Q: What surface of the target is the binder meant to cover?

A: A patch of loops and helices on a thioredoxin-like fold domain-containing protein from Oxalobacteraceae, where aromatic rings and prolines lie among polar and charged side chains.

Q: Here is the target, possibly one domain of that protein: MADAQHSPLLPPLRDLRAELAALAASQAVLVLLVSRRDCPYCLEVRRNYLAPLLREGDPRLVLRELESDTVDQLIDAAGQQQPIAEVLRQLHVTFFPTVLFLGSGGRTLAAPLPGLDQAGFYGAYLEGRLQQAQAAALASPKETI

And here is the starting minibinder, of 79 residues: SPEEEEAGFQEVLGKYMPEVIERLKEKGLYSEKNYENIKKHARDVYVRAKFFDPDEEVDKEMFTTVVVLMFEAYMEALQ

A model of the two together, with the target as the first chain:
């Protein structure tokens, strides 16, 4: 069994501008996990909370992961190729894991969800943020229509 | 060591917790009975910051912001 490749549990973010632009047609939310390799808390969020959410198949939730220590550069929200450190600065991410809730145009639709609560309430935190973000996305005008 | 980690945490707590408490008071989320739960969240932030950057001083704005965000989410889940 080769360890050189593994299938990611979440689709990787490859182009932030393109992902944000695609959200408008369905008033969707980009749920973006910002993570690192070899991070037990990131693994738990990915495996126990976000991968199951992806499998539910809600077309208004676009789930992506930015694994910040395996990606050198990324196309940012403005369409510019940037070093990963600059993209993290633009997203205001200083802690791993962090889950972001972004809408078309790059708007923050709900407060970021950092860390993993050791008291076991993370699932409730996530559900509340998803409800806030989806409501905010539906309240926005459809600019492409 | 455990002793060095605890001493480092207590130093960061002493320096940054007052601002955490002030921000939580402004949001109506602080009471004396919540202090230990806020401190638990603060410890989690400290440990993770040191996990990724063990030789760096813990950034005040990052610490304060993340502890407040985590505690807000905790209090929302209790409602």
């Amino acid at each position: 069994m080769a360890d050189a490749q593994h299938s990611p549990l979440l689709p990787p973010l490859r182009d932030l501008r393109a992902e944000l632009a695609a959200l408008a047609a369905s008033q969707a939310v980009l749920v973006l996990l910002v993570s690192r390799r070899d991070c037990p808390y990131c693994l738990e969020v990915r495996r126990n909370y976000l991968a199951p959410l992806l499998r539910e198949g809600d077309p208004r939730l676009v789930l992506r992961e930015l694994e910040s220590d395996t990606v050198d550069q990324l196309i940012d929200a403005a369409g510019q190729q940037q070093p990963i450190a600059e993209v993290l600065r633009q997203l205001h991410v200083t802690f791993f894991p962090t889950v972001l809730f972004l809408g078309s145009g790059g708007r923050t639709l709900a407060a970021p969800l950092p860390g993993l609560d050791q008291a076991g309430f993370y699932g409730a935190y996530l559900e509340g943020r998803l409800q806030q973000a989806q409501a905010a996305a539906l309240a926005s005008p459809k600019e492409t229509i | 060591s455990p002793e060095e980690e605890e001493a480092g945490f207590q130093e960061v707590l002493g320096k940054y917790m007052p601002e955490v408490i002030e921000r939580l008071k402004e949001k109506g989320l602080y009471s004396e009975k919540n202090y230990e739960n806020i401190k638990k969240h603060a410890r989690d932030v400290y440990v993770r910051a040191k996990f990724f950057d063990p030789d760096e001083e813990v950034d005040k704005e990052m610490f304060t912001t993340v502890v407040v965000l985590m505690f807000e989410a905790y209090m929302e889940a209790l409602q």

How do they fit together?

A: Every structure and effect on binding here is computed, not measured. The starting design, our first running best, has no reliably predicted position on the target.

Q: Round one mutates the binder from V to L at position 45 and V to W at position 66. Is this variant going to bind worse?

A: Yes, it is predicted to be worse. The mutations enlarge hydrophobic side chains in helices 2 and 3, but neither design docks convincingly, so contacts cannot explain the loss.

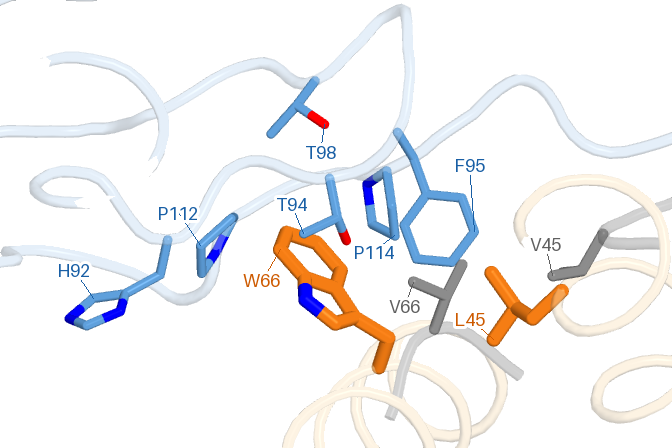
Binder V to L at position 45 and V to W at position 66 near target F95 and P114, with old side chains gray, new ones orange and target residues blue. These views use one predicted model apiece and draw its polar contacts as dashes; the discussion ignores those that don't recur across predictions.

Q: Might H to Y at position 41, with V to I at position 45, be expected to bind more poorly?

A: No; binding should be similar. Both helix 2 side chains grow, the placement stays uncertain, and neither mutation is kept.

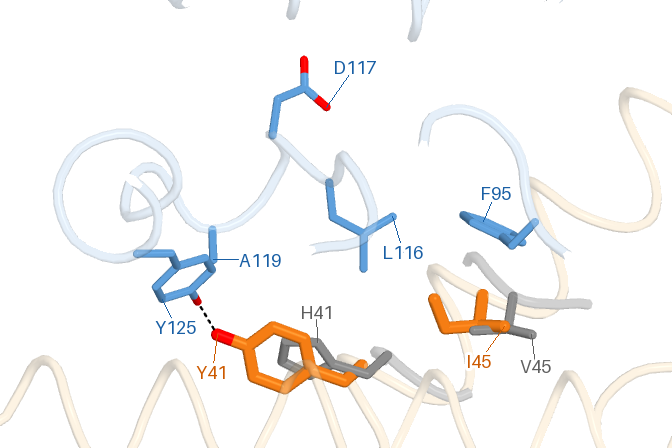
Binder H to Y at position 41 and V to I at position 45, with target F95 and Y125.

Q: Rate L to Y at position 69, plus Y to F at position 74, as positive, negative or null for affinity.

A: Negative, by prediction. One helix 3 site gains an aromatic ring and another loses a hydroxyl, with no dependable interface to show which matters.

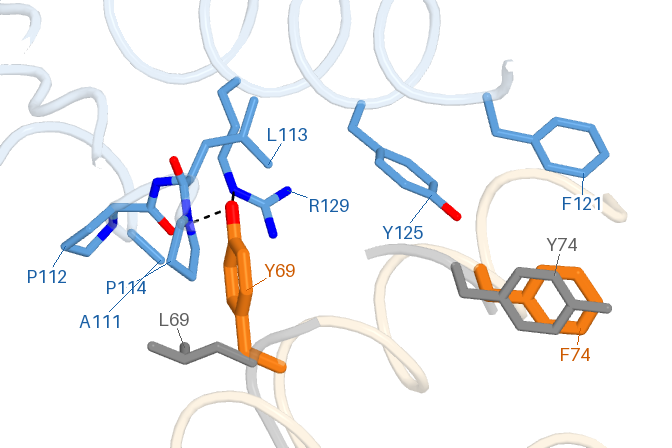
Binder L to Y at position 69 and Y to F at position 74, with target P112, P114 and F121.

Q: Do H to I at position 41 and M to F at position 62 make a weaker binder?

A: Yes, a weaker one is expected. Helix 2 loses a polar ring and helix 3 gains a hydrophobic one, while the docking remains unresolved.

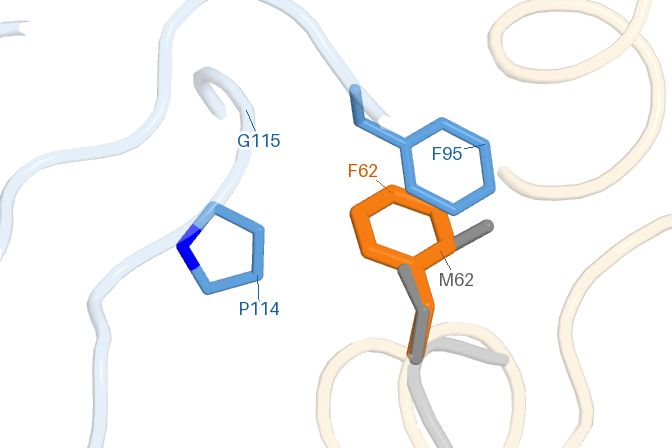
Binder M to F at position 62 near target F95 and P114, with the old binder overlaid on the new pose.

Q: Consider D to E at position 44 and F to K at position 52. Do they raise, lower or preserve binding?

A: They lower predicted binding. Helix 2 gets a longer acid and trades a ring for a positive charge, but no trustworthy contacts reveal the cause.

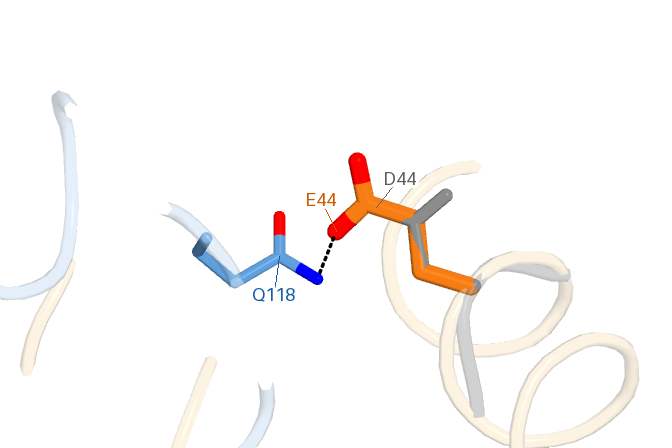
Binder D to E at position 44 near target Q118, with the old binder overlaid on the new pose.

Q: Do L to V at position 69 and E to L at position 76 sacrifice binding strength?

A: Yes, computed strength falls. Helix 3 has a shorter hydrophobic side chain and one less acid, and still no settled position on the target.

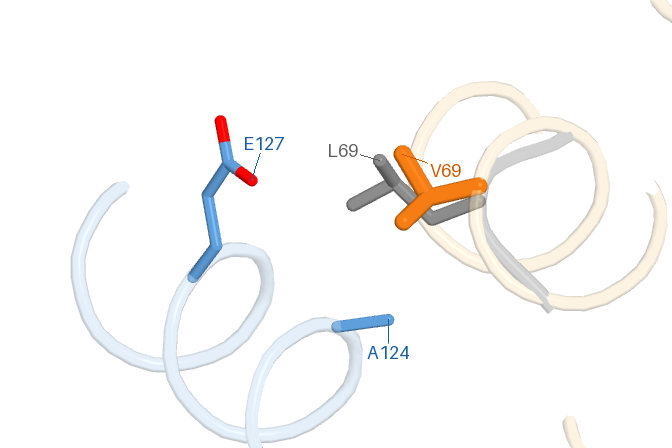
Binder L to V at position 69 near target A124 and E127, with the old binder overlaid on the new pose.

Q: Is the variant with M to K at position 62 and Y to V at position 74 going to bind worse?

A: Yes, worse in the prediction. Adding charge and removing a ring may cost helix 3 useful packing surface, though that is inference from chemistry alone.

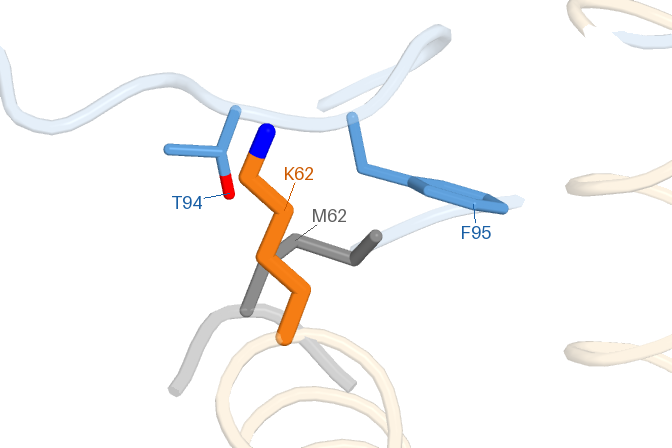
Binder M to K at position 62, with target T94 and F95.

Q: Might D to T at position 44, with A to R at position 73, bind more poorly?

A: Yes, poorer binding is expected. Helix 2 loses an acid and helix 3 gains a long basic side chain, but their partners are uncertain.

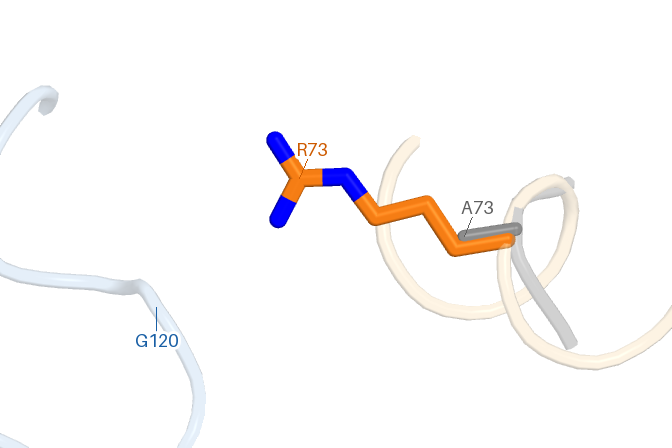
Binder A to R at position 73 near target G120, with the old binder overlaid on the new pose.

Q: How does A to L at position 49, plus Y to V at position 74, rate for affinity?

A: Negative, as modelled. Helix 2 gains bulk and helix 3 loses it. Every pair replacing binder Y74 so far fares worse, although none isolates it or docks clearly.

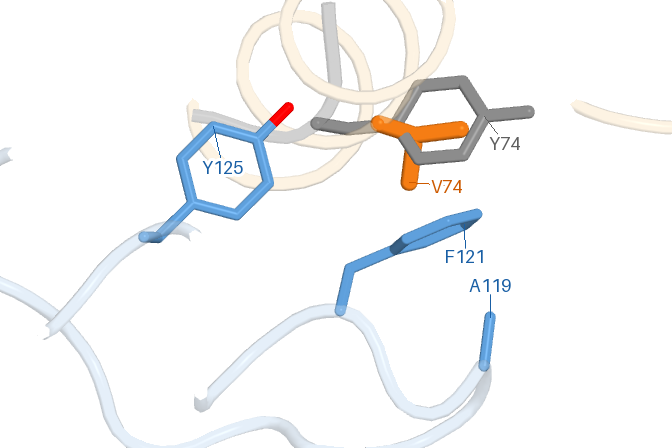
Binder Y to V at position 74, with target F121 and Y125.

Q: Do A to M at position 77 and L to R at position 78 weaken the binder?

A: Yes, it is predicted to be weaker. The end of helix 3 gains size and charge, with no credible binding geometry to explain the result.

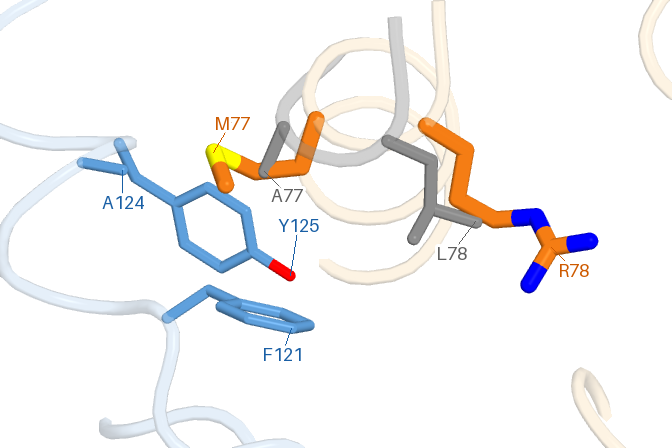
Binder A to M at position 77 and L to R at position 78, with target F121, A124 and Y125.

Q: Consider D to L at position 44 and Y to F at position 74. Does binding rise, fall or hold?

A: It is expected to fall. Removing polar groups from helices 2 and 3 leaves the binder's placement as doubtful as before.

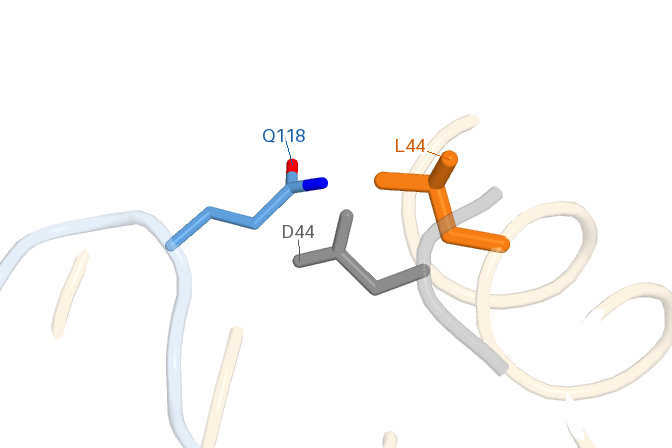
Binder D to L at position 44, with target Q118.

Q: Do F to Q at position 52 and A to P at position 73 sacrifice strength?

A: Yes, predicted strength drops, and the start remains the running best. Helix 2 loses a ring, and proline, lacking a backbone hydrogen-bond donor, may distort helix 3. No firm contacts support either explanation.

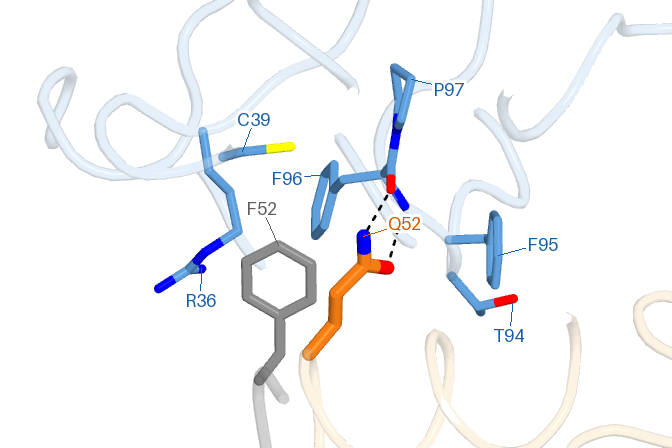
Binder F to Q at position 52, with target R36, C39 and F96.

Q: Is the variant with N to P at position 37 and R to Q at position 48 going to bind worse?

A: No, it is predicted to bind far better, and becomes the running best. A defined interface now appears. In helix 2, binder Q48 rests against target Y41, F95 and L116, and hydrogen-bonds to the backbone of L116. A neutral amide plausibly suits this hydrophobic spot better than a long, charged arginine. Binder P37 makes no consistent target contact but could influence the shape of helix 2, so the credit belongs to the pair.

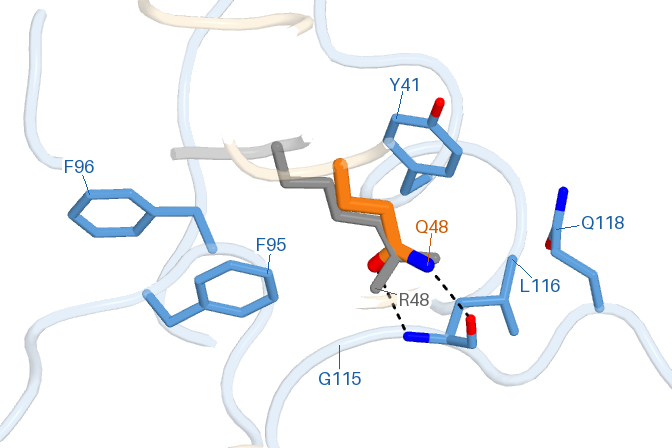
Binder R to Q at position 48, with target Y41, F95 and L116.

Q: On that design, might A to M at position 49 and E to L at position 76 give poorer binding?

A: Yes, far poorer binding is expected, so both are dropped. In the running best, A49 in helix 2 only grazes target F95, while E76 in helix 3 forms a salt bridge with target R129 and a hydrogen bond with target Q132. The variant loses its defined placement. Leucine can make neither polar interaction, and methionine may crowd its neighbours, but their effects cannot be separated.

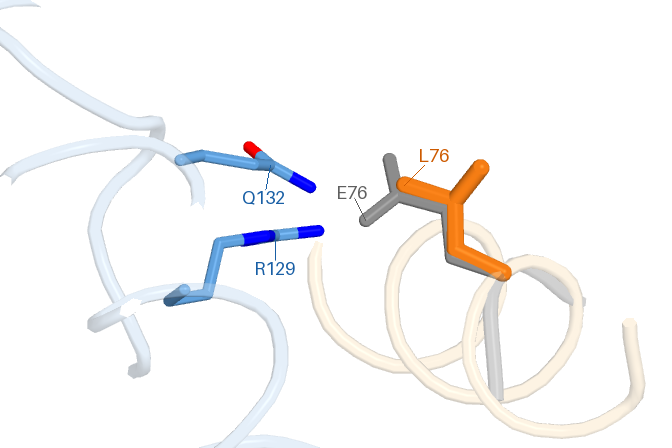
Binder E to L at position 76 near target R129 and Q132, with the variant overlaid on the earlier design's pose.

Q: Rate F to H at position 52, plus A to L at position 77, for affinity.

A: Positive, by prediction, making this the running best. In helix 2, binder F52 lies against target R36, C39 and F96. Histidine gives up R36, keeps the others and adds a hydrogen bond to the backbone of F96. In helix 3, binder A77 touches target Y125, whereas leucine also reaches F121 and A124. Binder F51 gains contact with target C39 too. The polar ring, the fuller hydrophobic packing or both could be responsible.

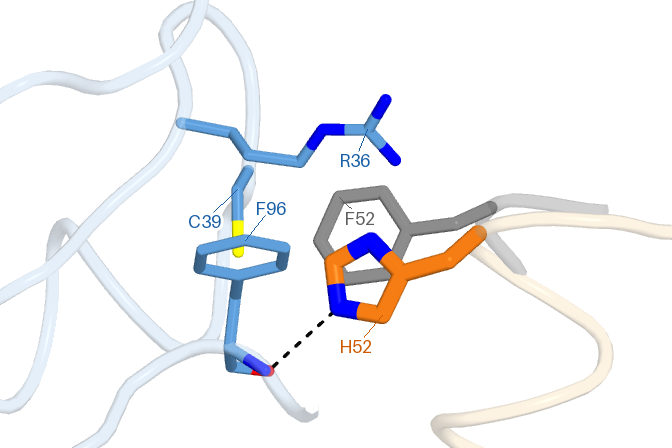
Binder F to H at position 52, with target R36, C39 and F96.

Q: Do Q to E at position 48 and E to K at position 76 make this a weaker binder?

A: Yes, far weaker in the prediction, and neither is kept. The variant no longer docks reliably. Glutamate's side chain cannot donate a hydrogen bond to the backbone of target L116 and would bring charge among hydrophobic residues. Lysine would face target R129 with a like charge in place of the salt bridge. Either could explain the loss.

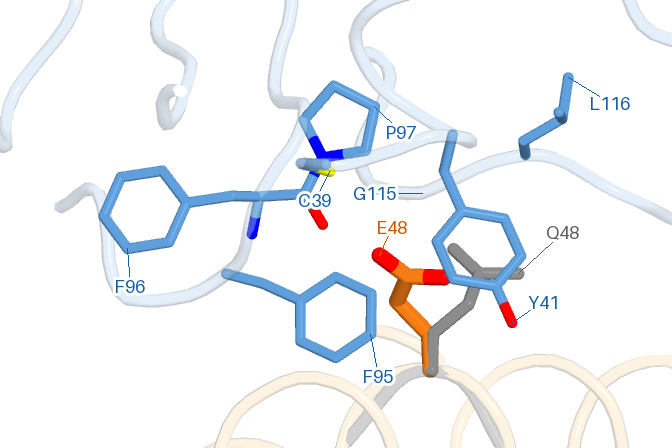
Binder Q to E at position 48 near target Y41, F95 and L116, with the variant overlaid on the earlier design's pose.

Q: Consider L to V at position 69 and Y to R at position 74. Does this round raise, lower or preserve binding?

A: It lowers predicted binding sharply, so the running best stands. In helix 3, binder L69 covers target P112 and P114, but valine reaches only P114. Binder Y74 meets target F121 and Y125, but arginine keeps only Y125.

Elsewhere, binder H41 loses its hydrogen bond to target Y125, and binder M70 shifts from target D117 to G115. Binder D44 stops packing against target D117, and their negative charges lie close. Thinner hydrophobic contact may be unsettling the wider interface.

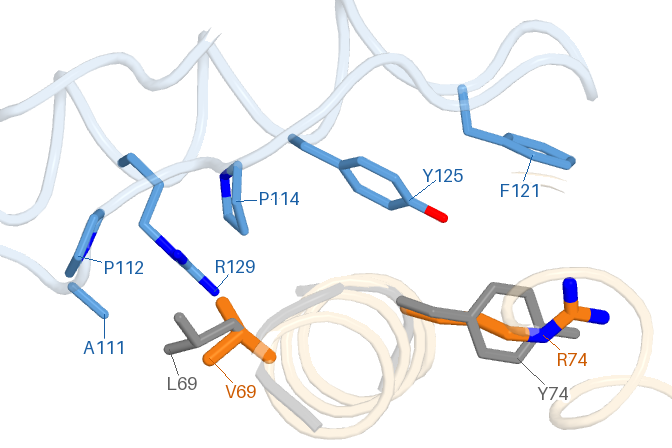
Binder L to V at position 69 and Y to R at position 74, with target P112, P114, F121 and Y125.

Q: Which design is best overall?

A: The one carrying N to P at position 37, R to Q at position 48, F to H at position 52 and A to L at position 77. Its interface is confidently modelled, and it is predicted to bind far better than the start.

Its sequence is: SPEEEEAGFQEVLGKYMPEVIERLKEKGLYSEKNYEPIKKHARDVYVQAKFHDPDEEVDKEMFTTVVVLMFEAYMELLQ

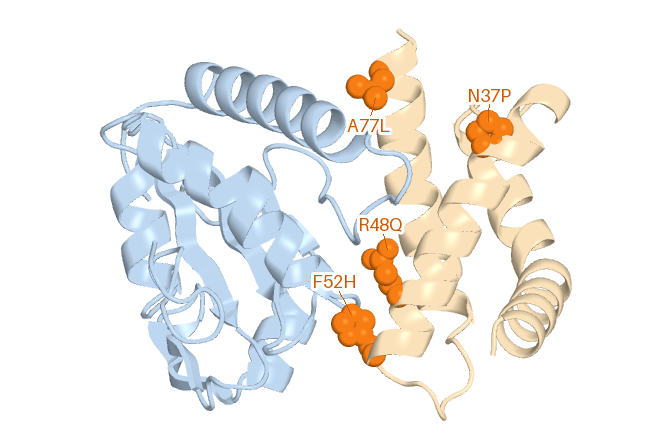
The final complex, with the target pale blue, the binder pale orange and side chains that differ from the start as orange spheres.

Q: What does this target want from a binder?

A: The predictions favor hydrophobic packing with well-placed polar groups, though paired mutations leave individual contributions uncertain. On binder helix 2, they favor a neutral amide at 48 and a polar ring at 52, bonding to the target backbone at L116 and F96. Alongside, binder F51 covers target C39, P40 and Y41, while binder H41 and D44 hydrogen-bond to target Y125 and the Q118 backbone.

Hydrophobic binder residues V45, M62 and V66 gather around target F95. Helix 3 does best with leucine at 69 spanning target P112 and P114, tyrosine at 74 and leucine at 77 against target F121 and Y125, and an acid at 76 facing target R129 and Q132. The predictions argue against charge at binder position 48, losing the acid at 76, shortening 69 or replacing the tyrosine at 74.